# Reading a minibinder interface on a Pyrobaculum ABC transporter-related protein

A tyrosine stood out from one helix of the site, with its broad ring and polar tip on offer to a binder. Around it lay leucines, a phenylalanine and a scattering of charged side chains. The site belonged to our target, an ABC transporter-related protein from Pyrobaculum, whose sequence here may represent just one domain.

Target sequence: MIKAERLEVKLGPLHVVRGVTLEVGDGEVAALVGPNGAGKTSTLRAIMGLYPHGGSVLLDGRDISGLKAYERARLGIGFSPEDGGLFPSLTVKENLLLPMKSLRLPEERLEVVYGLFPMVKELLGRKAYTLSGGQRKIVSLARAILVGRRALLLDEIFEGVSPKFADDIKKAVTDYVKGEGVSLLLAESSTQYIAGFYHRIYKIERGAVLEHQ

Starting minibinder, 69 residues: MVEIIEKEKYTLIKVEVEGKEFYLIPVDRDMILKNKKIVDEVAKEYGLVGLEPWNAPFIFFAVGRKAKR

The predicted pose of the binder on its target:
């Protein structure tokens, strides 16, 4: 279970997240939905420890608000940024292995990713800059899953992805989240590609969560 | 193997992947606006090439490897 309580984010003069409270249970998919600029990315980055924040973040009831991003990653929080966030001059294999080895994760974690996304095996030798947008999102998602043994934070993973890739991603993510009891928080600009995929929805506007529908 | 090197202004993680040594700088909230200076200092101190500064944040904002002899 992951929980944010009255999360606050300020980026210079901008108050981009304004007291956001949300929770995601074990094996639960929660959607954070709102227009661009609503605070979705800043909320995920704050939970991941990439942005300084007020309020608190709890993982399995433990307050982790004082931990840096790589310390939160060590606890099993995985993150996929909106643009894929791959090192473009490194191979797919290097992009996957760097976080895995630096966090001292066992090599068998790779088999989880290969089982969920067989395509990743075919891409291992490719430099990340040669990937299509859809391929880059799948590799970024695979990297997030390698780390995300307890929770996943996915930022607009379906944007610009074909309906076929979107269906493949939904199935793989559903199987993983249910099979491992992982908490998934998914940020999207609309519900268009996620109907029937989430168990809970949070609508965010101008940095604040509205009552869900 | 993995070696963690604590510096005054940043943390440096040395890791070997596929027979190559990589030097990783974890994202620190205070470093989000000052990446280039720290990246240049690390590259100079350790003789690194191929250093890629932040393109999109993950748990590391920069990676580099030692130049071959």
């Amino acid at each position: 279970m992951i929980k944010a309580e009255r999360l606050e984010v300020k980026l210079g003069p901008l108050h981009v997240v304004r007291g956001v409270t949300l929770e995601v249970g074990d094996g639960e998919v929660a959607a954070l939905v709102g227009p661009n600029g609503a605070g979705k990315t800043s909320t995920l980055r704050a939970i991941m420890g990439l942005y300084p924040h007020g309020g608190s973040v709890l993982l399995d009831g433990r307050d982790i608000s004082g931990l840096k991003a790589y310390e939160r990653a060590r606890l099993g929080i995985g993150f996929s940024p909106e643009d894929g966030g791959l090192f473009p001059s490194l191979t797919v294999k290097e992009n996957l292995l760097l976080p895995m080895k630096s966090l001292r994760l066992p090599e068998e974690r790779l088999e989880v990713v290969y089982g969920l996304f067989p395509m990743v095996k075919e891409l291992l030798g490719r430099k990340a800059y040669t990937l299509s947008g859809g391929q880059r999102k799948i590799v970024s998602l695979a990297r997030a899953i390698l780390v995300g043994r307890r929770a996943l934070l996915l930022d607009e993973i379906f944007e610009g992805v074909s309906p076929k890739f979107a269906d493949d991603i939904k199935k793989a993510v559903t199987d993983y989240v249910k099979g491992e009891g992982v908490s998934l928080l998914l940020a999207e600009s609309s519900t268009q590609y996620i109907a029937g995929f989430y168990h809970r929805i949070y609508k965010i506007e101008r940095g604040a969560v509205l009552e869900h529908q | 193997m993995v070696e963690i090197i604590e510096k005054e202004k940043y943390t440096l993680i040395k890791v070997e992947v596929e027979g190559k040594e990589f030097y990783l700088i974890p994202v620190d909230r205070d470093m989000i606006l000052k990446n280039k200076k720290i990246v240049d200092e690390v590259a100079k101190e350790y003789g690194l090439v191929g250093l890629e500064p932040w393109n999109a944040p993950f748990i590391f904002f920069a990676v580099g490897r030692k130049a071959k002899r």

Every structure and every verdict on binding here came from computation, and none from measurement.

In the starting model, the binder's strands laid Val15, Val17, Phe22 and Leu24 along the target helix bearing Leu97, Leu98 and Lys101. A binder loop running from Pro57 to Phe60 met the area around the target's Pro99, while the binder's Pro26 and Ile59 touched that tyrosine, Tyr70. Each mutant carried one swap, made on the running best and compared with it.

## 1. Phe60 to Tyr

We begin in a binder loop, where Phe60 to Tyr left predicted affinity about the same. Phenylalanine had rested against the target's Pro99 and Ser102. Tyrosine kept only Ser102, and the binder's neighboring Ile59 let go of the target's Leu103. The added hydroxyl seemed to be tolerated without finding a useful partner, and the starting design remained the running best.

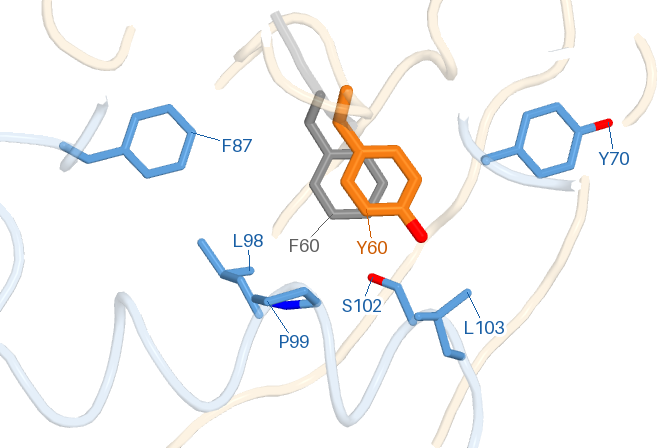
Phe60 to Tyr, with the old side chain in gray, the new one in orange and target residues, including Pro99, Ser102 and Leu103, in blue. Throughout, dashed lines are the polar contacts of just the one model drawn; the text goes by what most predictions agree on, which may be fewer bonds.

## 2. Val2 to Leu

Near the binder's N-terminus, Val2 to Leu came out level in the prediction. Both side chains lay against the target's Ser102 and Arg104, so the extra carbon reached nothing new. Elsewhere, the binder's Ile32 lost the target's Tyr51. This loop position apparently accepted either aliphatic residue, and valine stayed.

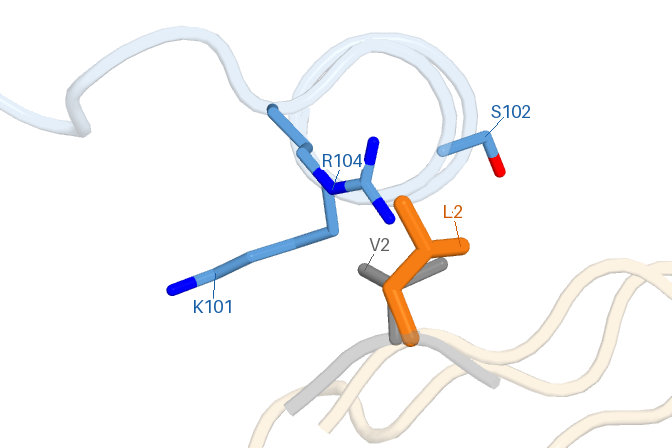
Val2 to Leu beside the target's Lys101, Ser102 and Arg104.

## 3. Val27 to Met

Val27 to Met, on the binder's third strand, made no clear difference to predicted binding. Valine had sat against the target's Leu50, which the longer, more flexible methionine only grazed. The binder gained salt bridges from Glu6 to target Lys68 and from Asp28 to target Arg45, but loosened its hold on the target's Tyr51, Pro52 and Glu94. Gains and losses may have cancelled, and the swap was not kept.

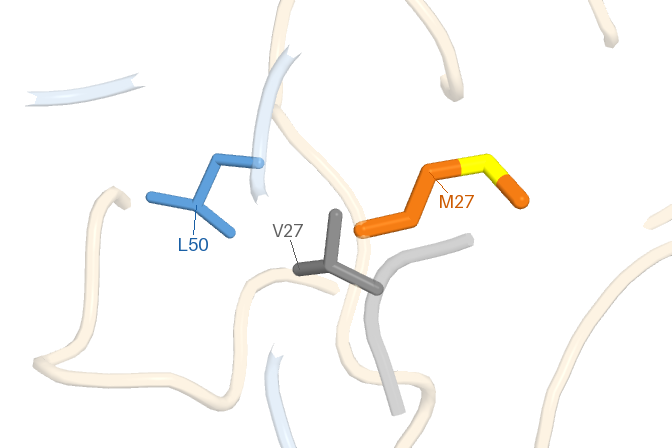
Val27 to Met next to the target's Leu50.

## 4. Arg29 to Gly

Arg29 to Gly removed an entire side chain from a binder loop, and predicted affinity held steady. Arginine had lain along the target's Tyr51 and Pro52, whereas glycine merely brushed Leu50 and Pro52. We can infer that the arginine's contacts were worth little in this design, a reminder that a residue can touch the target without carrying the interface. The running best was unchanged.

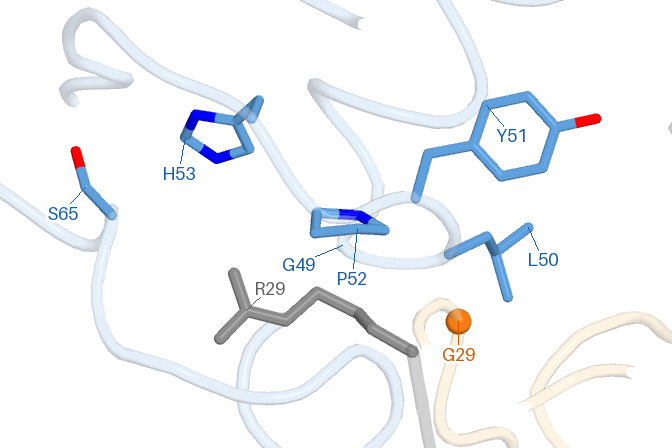
Arg29 to Gly near the target's Leu50, Tyr51 and Pro52.

## 5. Phe58 to Tyr

Phe58 to Tyr, in a binder loop, was expected to enhance affinity. Both rings lay against the target's Pro99 and Arg143. Meanwhile the binder's Ile13 reached target Tyr70 and its Ile59 reached target Ala69, though its Glu52 slipped off target Phe87 and Pro88.

Why might tyrosine suit this spot? A ring with a polar tip is a reasonable neighbor for both a proline and a charged arginine. No hydrogen bond from the hydroxyl appeared, however, so that explanation remains a guess. This mutant became the running best.

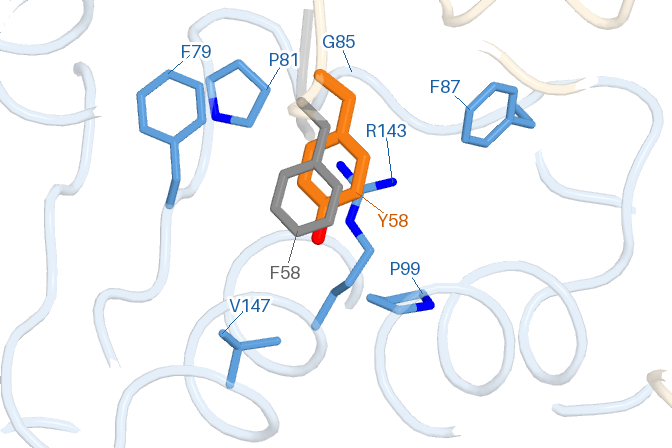
Phe58 to Tyr among the target's Phe79, Phe87, Pro99 and Arg143.

## 6. Leu51 to Met

With the loop swap Leu51 to Met, predicted affinity fell. The binder's leucine had touched the target's Leu90, but methionine found no lasting partner. The binder's Glu52 gained hydrogen bonds to target Ser89, while its Tyr58 lost target Pro99. The compact, branched leucine probably made a hydrophobic contact that the more mobile chain could not hold, and it was retained.

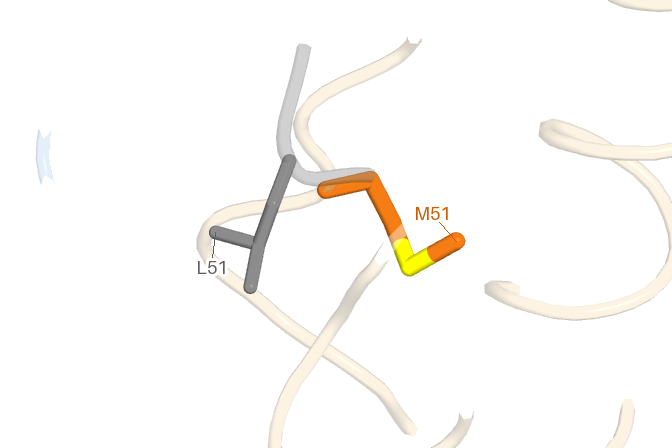
Leu51 to Met, with the old binder laid onto the new pose and no target residue close enough to be drawn.

## 7. Tyr58 to Trp

Tyr58 to Trp gave a poorer predicted binder. Tyrosine had bridged the target's Pro99 and Arg143. The larger indole kept Pro99 and reached Phe79 and Val147, but gave up Arg143. The binder's Arg29 and Trp54 also lost the target's Tyr51 and Pro88, respectively.

So reaching more hydrophobic surface was not enough. Taken together, the three aromatics suggested a preference for a single ring with a polar tip, close to the arginine. Tyr58 stayed.

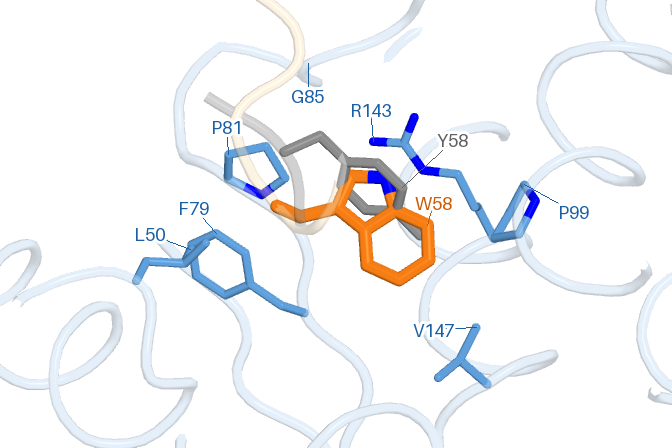
Tyr58 to Trp among the target's Phe79, Pro99, Arg143 and Val147.

## 8. Pro57 to Asp

One position earlier in that binder loop, Pro57 to Asp came out behind in the prediction. Proline had touched the target's Arg45. Aspartate instead met Phe87 and Arg143, and its backbone formed a hydrogen bond with the backbone of the target's Gly85.

That sounds attractive, but the binder's Trp54, Tyr58 and Ile59 lost the target's Pro88, Pro99 and Ala69, respectively. Proline restricts the backbone, and it may have held this loop in a shape that served its neighbors. The swap was dropped.

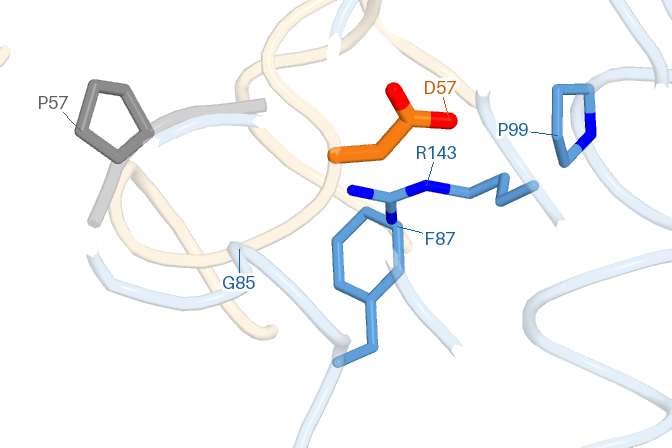
Pro57 to Asp, with the old binder laid onto the new pose, near the target's Gly85, Phe87 and Arg143.

## 9. Glu18 to His

Glu18 to His, in the loop between the binder's second and third strands, was expected to reduce affinity. Glutamate had formed a salt bridge with the target's Lys93. Histidine still touched that lysine but, being mostly neutral, made no salt bridge. The missing charge pair was the likeliest cause, and glutamate kept its place.

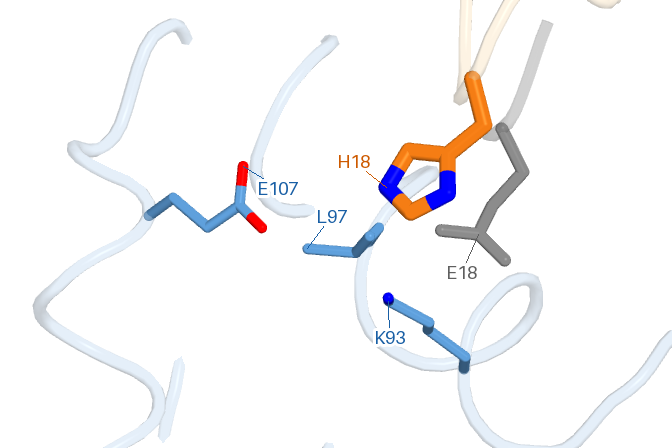
Glu18 to His near the target's Lys93, Leu97 and Glu107.

## 10. Ala62 to Lys

Predicted affinity dropped with Ala62 to Lys, on the binder's fourth strand. Alanine had sat against the target's Phe87. Lysine touched both Phe87 and Leu90, and the whole binder shifted its pose. Some contacts formed, but the binder's Val27, Tyr58 and Ile59 parted from the target's Leu50, Arg143 and Ala69, respectively. A long side chain may simply have been too much for this space, so alanine remained.

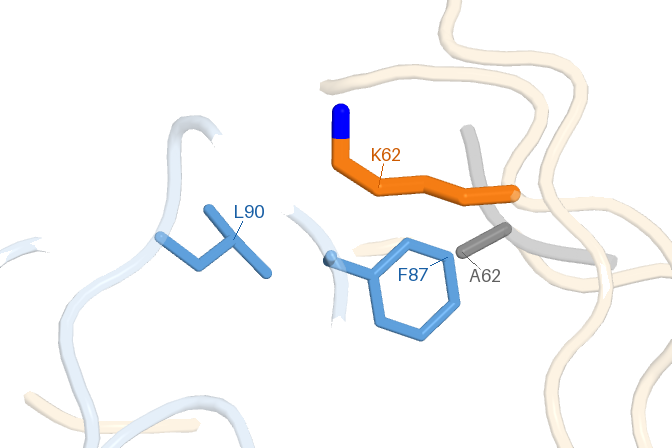
Ala62 to Lys beside the target's Phe87 and Leu90.

## 11. Pro26 to Gln

On the binder's third strand, Pro26 to Gln came out ahead in the prediction. Proline had simply leaned on the target's Tyr70. Glutamine lay against both Ala69 and Tyr70 and made a hydrogen bond to the Tyr70 backbone, something proline has no donor to do.

The surroundings changed too. The binder's Ile4 met the same tyrosine, and its Glu6 formed a hydrogen bond to it along with a salt bridge to target Lys68. Binder contacts from Val27 to target Leu50 and from Phe60 to target Pro99 were lost. The closer fit around Tyr70 plausibly outweighed them, and this mutant, carrying Tyr58 and Gln26, became the running best.

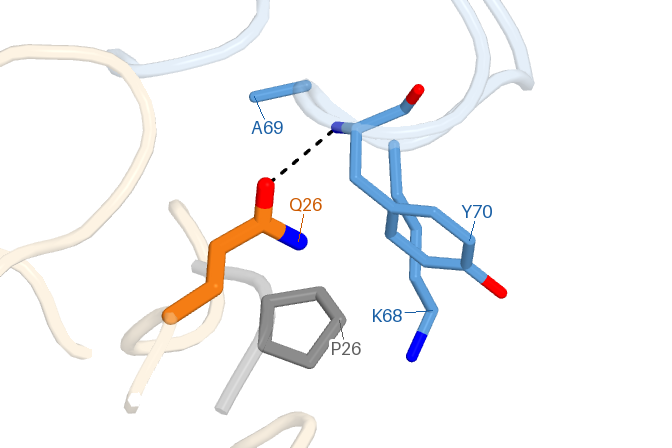
Pro26 to Gln beside the target's Lys68, Ala69 and Tyr70.

## 12. Leu24 to Ile

Leu24 to Ile, on the same binder strand, produced a far poorer predicted binder. Leucine had nestled against the target's Leu98, while isoleucine only skimmed Leu98 and Ser102. The binder's Val63 moved onto Leu98, but its Gln26 no longer lay against target Tyr70.

These two side chains have identical atoms, and isoleucine just branches nearer the backbone. Shape therefore seemed to matter here beyond hydrophobicity alone. Leucine was kept.

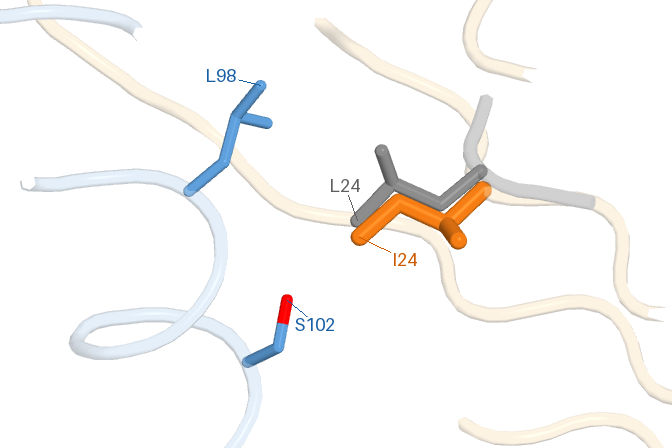
Leu24 to Ile facing the target's Leu98 and Ser102.

## 13. Leu33 to Val

Shortening a binder loop residue, Leu33 to Val, lowered predicted affinity. Both side chains touched the target's Leu11, and no other contact changed. Valine may have covered that leucine less fully, but the contacts alone did not explain the result. The running best stood.

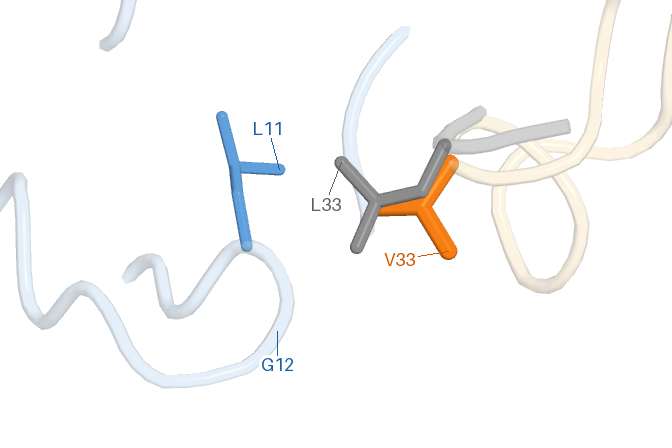
Leu33 to Val near the target's Leu11 and Gly12.

## 14. Leu33 to Asp

Leu33 to Asp likewise came out behind in the prediction. Aspartate kept no stable contact with the target, abandoning Leu11, and the binder's Ile59 lost target Ala69. A carboxylate is a poor match for a leucine surface. Together with the valine mutant, this suggested that the position needed both a nonpolar side chain and enough reach, so Leu33 stayed.

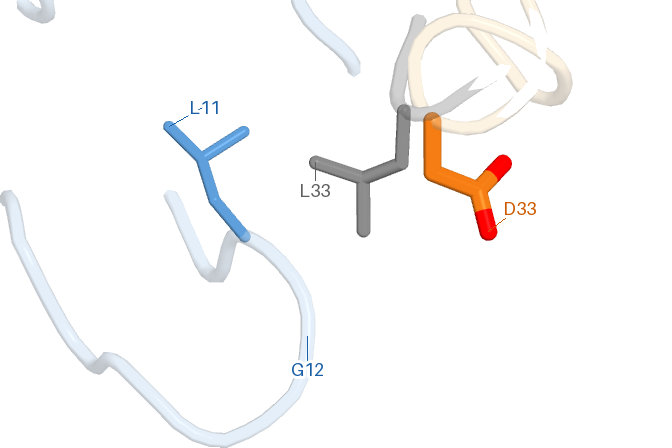
Leu33 to Asp near the target's Leu11 and Gly12.

## 15. Ala62 to Met

Back on the binder's fourth strand, Ala62 to Met made predicted affinity fall sharply. In the running best, alanine only just reached the target's Phe87, and methionine did no more. The binder's loop from Pro57 to Ile59 picked up contacts, but its Gln26 lost both target Ala69 and the hydrogen bond to the Tyr70 backbone.

Charged lysine and neutral methionine had now both fared worse than alanine, which pointed to size as the shared problem. The swap was discarded.

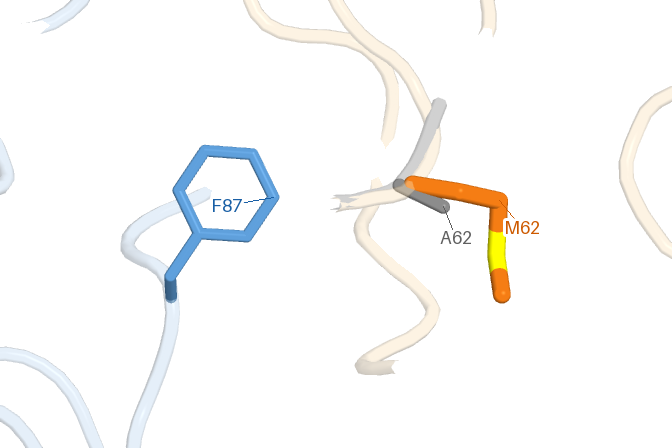
Ala62 to Met beside the target's Phe87.

## 16. Gln26 to Lys

Gln26 to Lys was expected to reduce affinity greatly. Glutamine's snug fit against the target's Ala69 and Tyr70 disappeared, along with its hydrogen bond, and lysine made only glancing contact with Lys68 and Tyr70. The binder's Arg29 also lost a hydrogen bond to the backbone of target Ser65.

A positive charge near the target's Lys68 was probably unwelcome. Of the residues tried here, only glutamine made the backbone hydrogen bond, and it was retained.

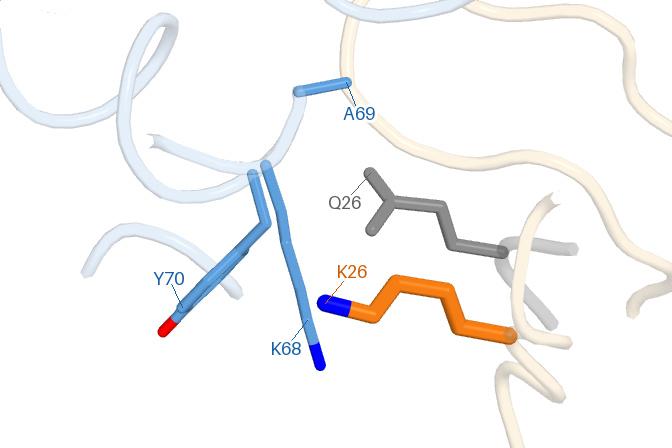
Gln26 to Lys beside the target's Lys68, Ala69 and Tyr70.

## 17. Phe22 to Leu

Phe22 to Leu, on the binder's third strand, was a poorer predicted binder. The ring had spanned the target's Leu90 and Leu98, whereas leucine reached only Leu90. The binder's Tyr58 also lost target Pro99. The broad aromatic face was probably needed to cover both leucines, and phenylalanine stayed.

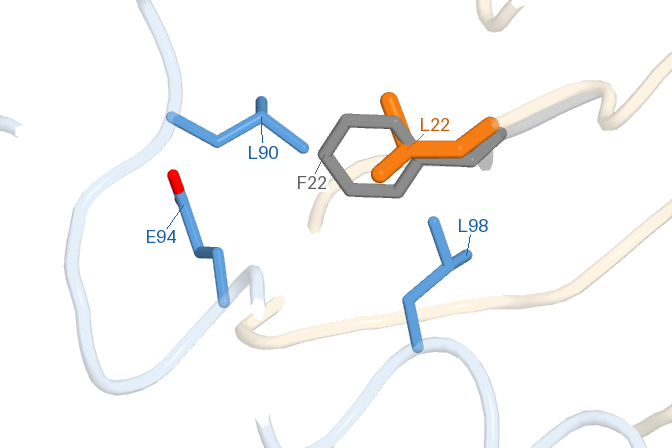
Phe22 to Leu near the target's Leu90, Glu94 and Leu98.

## What this target wants from a binder

The best design overall carried two swaps, Phe58 to Tyr and Pro26 to Gln. It was a far better predicted binder than the starting design, and its interface was modelled with confidence.

Final sequence: MVEIIEKEKYTLIKVEVEGKEFYLIQVDRDMILKNKKIVDEVAKEYGLVGLEPWNAPYIFFAVGRKAKR

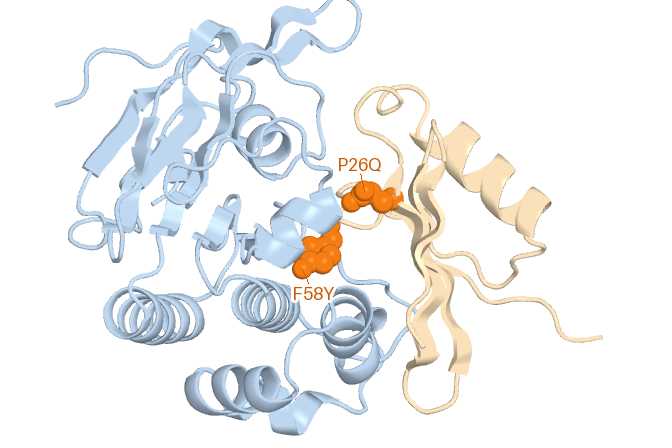
The whole final complex, with the target in pale blue, the binder in pale orange and the side chains that differ from the start as orange spheres.

Around the target's Tyr70, the predictions favored a neutral, hydrogen-bonding glutamine at binder position 26. In the final model the binder's Ile4, Glu6, Thr11, Ile13 and Ile59 also gathered on that tyrosine. Beside the target's Pro99 and Arg143, they favored tyrosine at binder position 58 over phenylalanine or tryptophan, with proline just before it.

The target's leucines called for nonpolar partners of particular shape: binder Phe22 across Leu90 and Leu98, binder Leu24 on Leu98, binder Leu33 on Leu11, and leucine rather than methionine at binder position 51. The target's Lys93 was best served by a negative charge at binder position 18. Binder positions 2, 27, 29 and 60 tolerated the one swap tried at each.

The predictions argued most strongly against a long side chain at binder position 62, isoleucine at 24 and lysine at 26. They favored keeping those close fits intact, since new contacts elsewhere often failed to make up for disturbing them.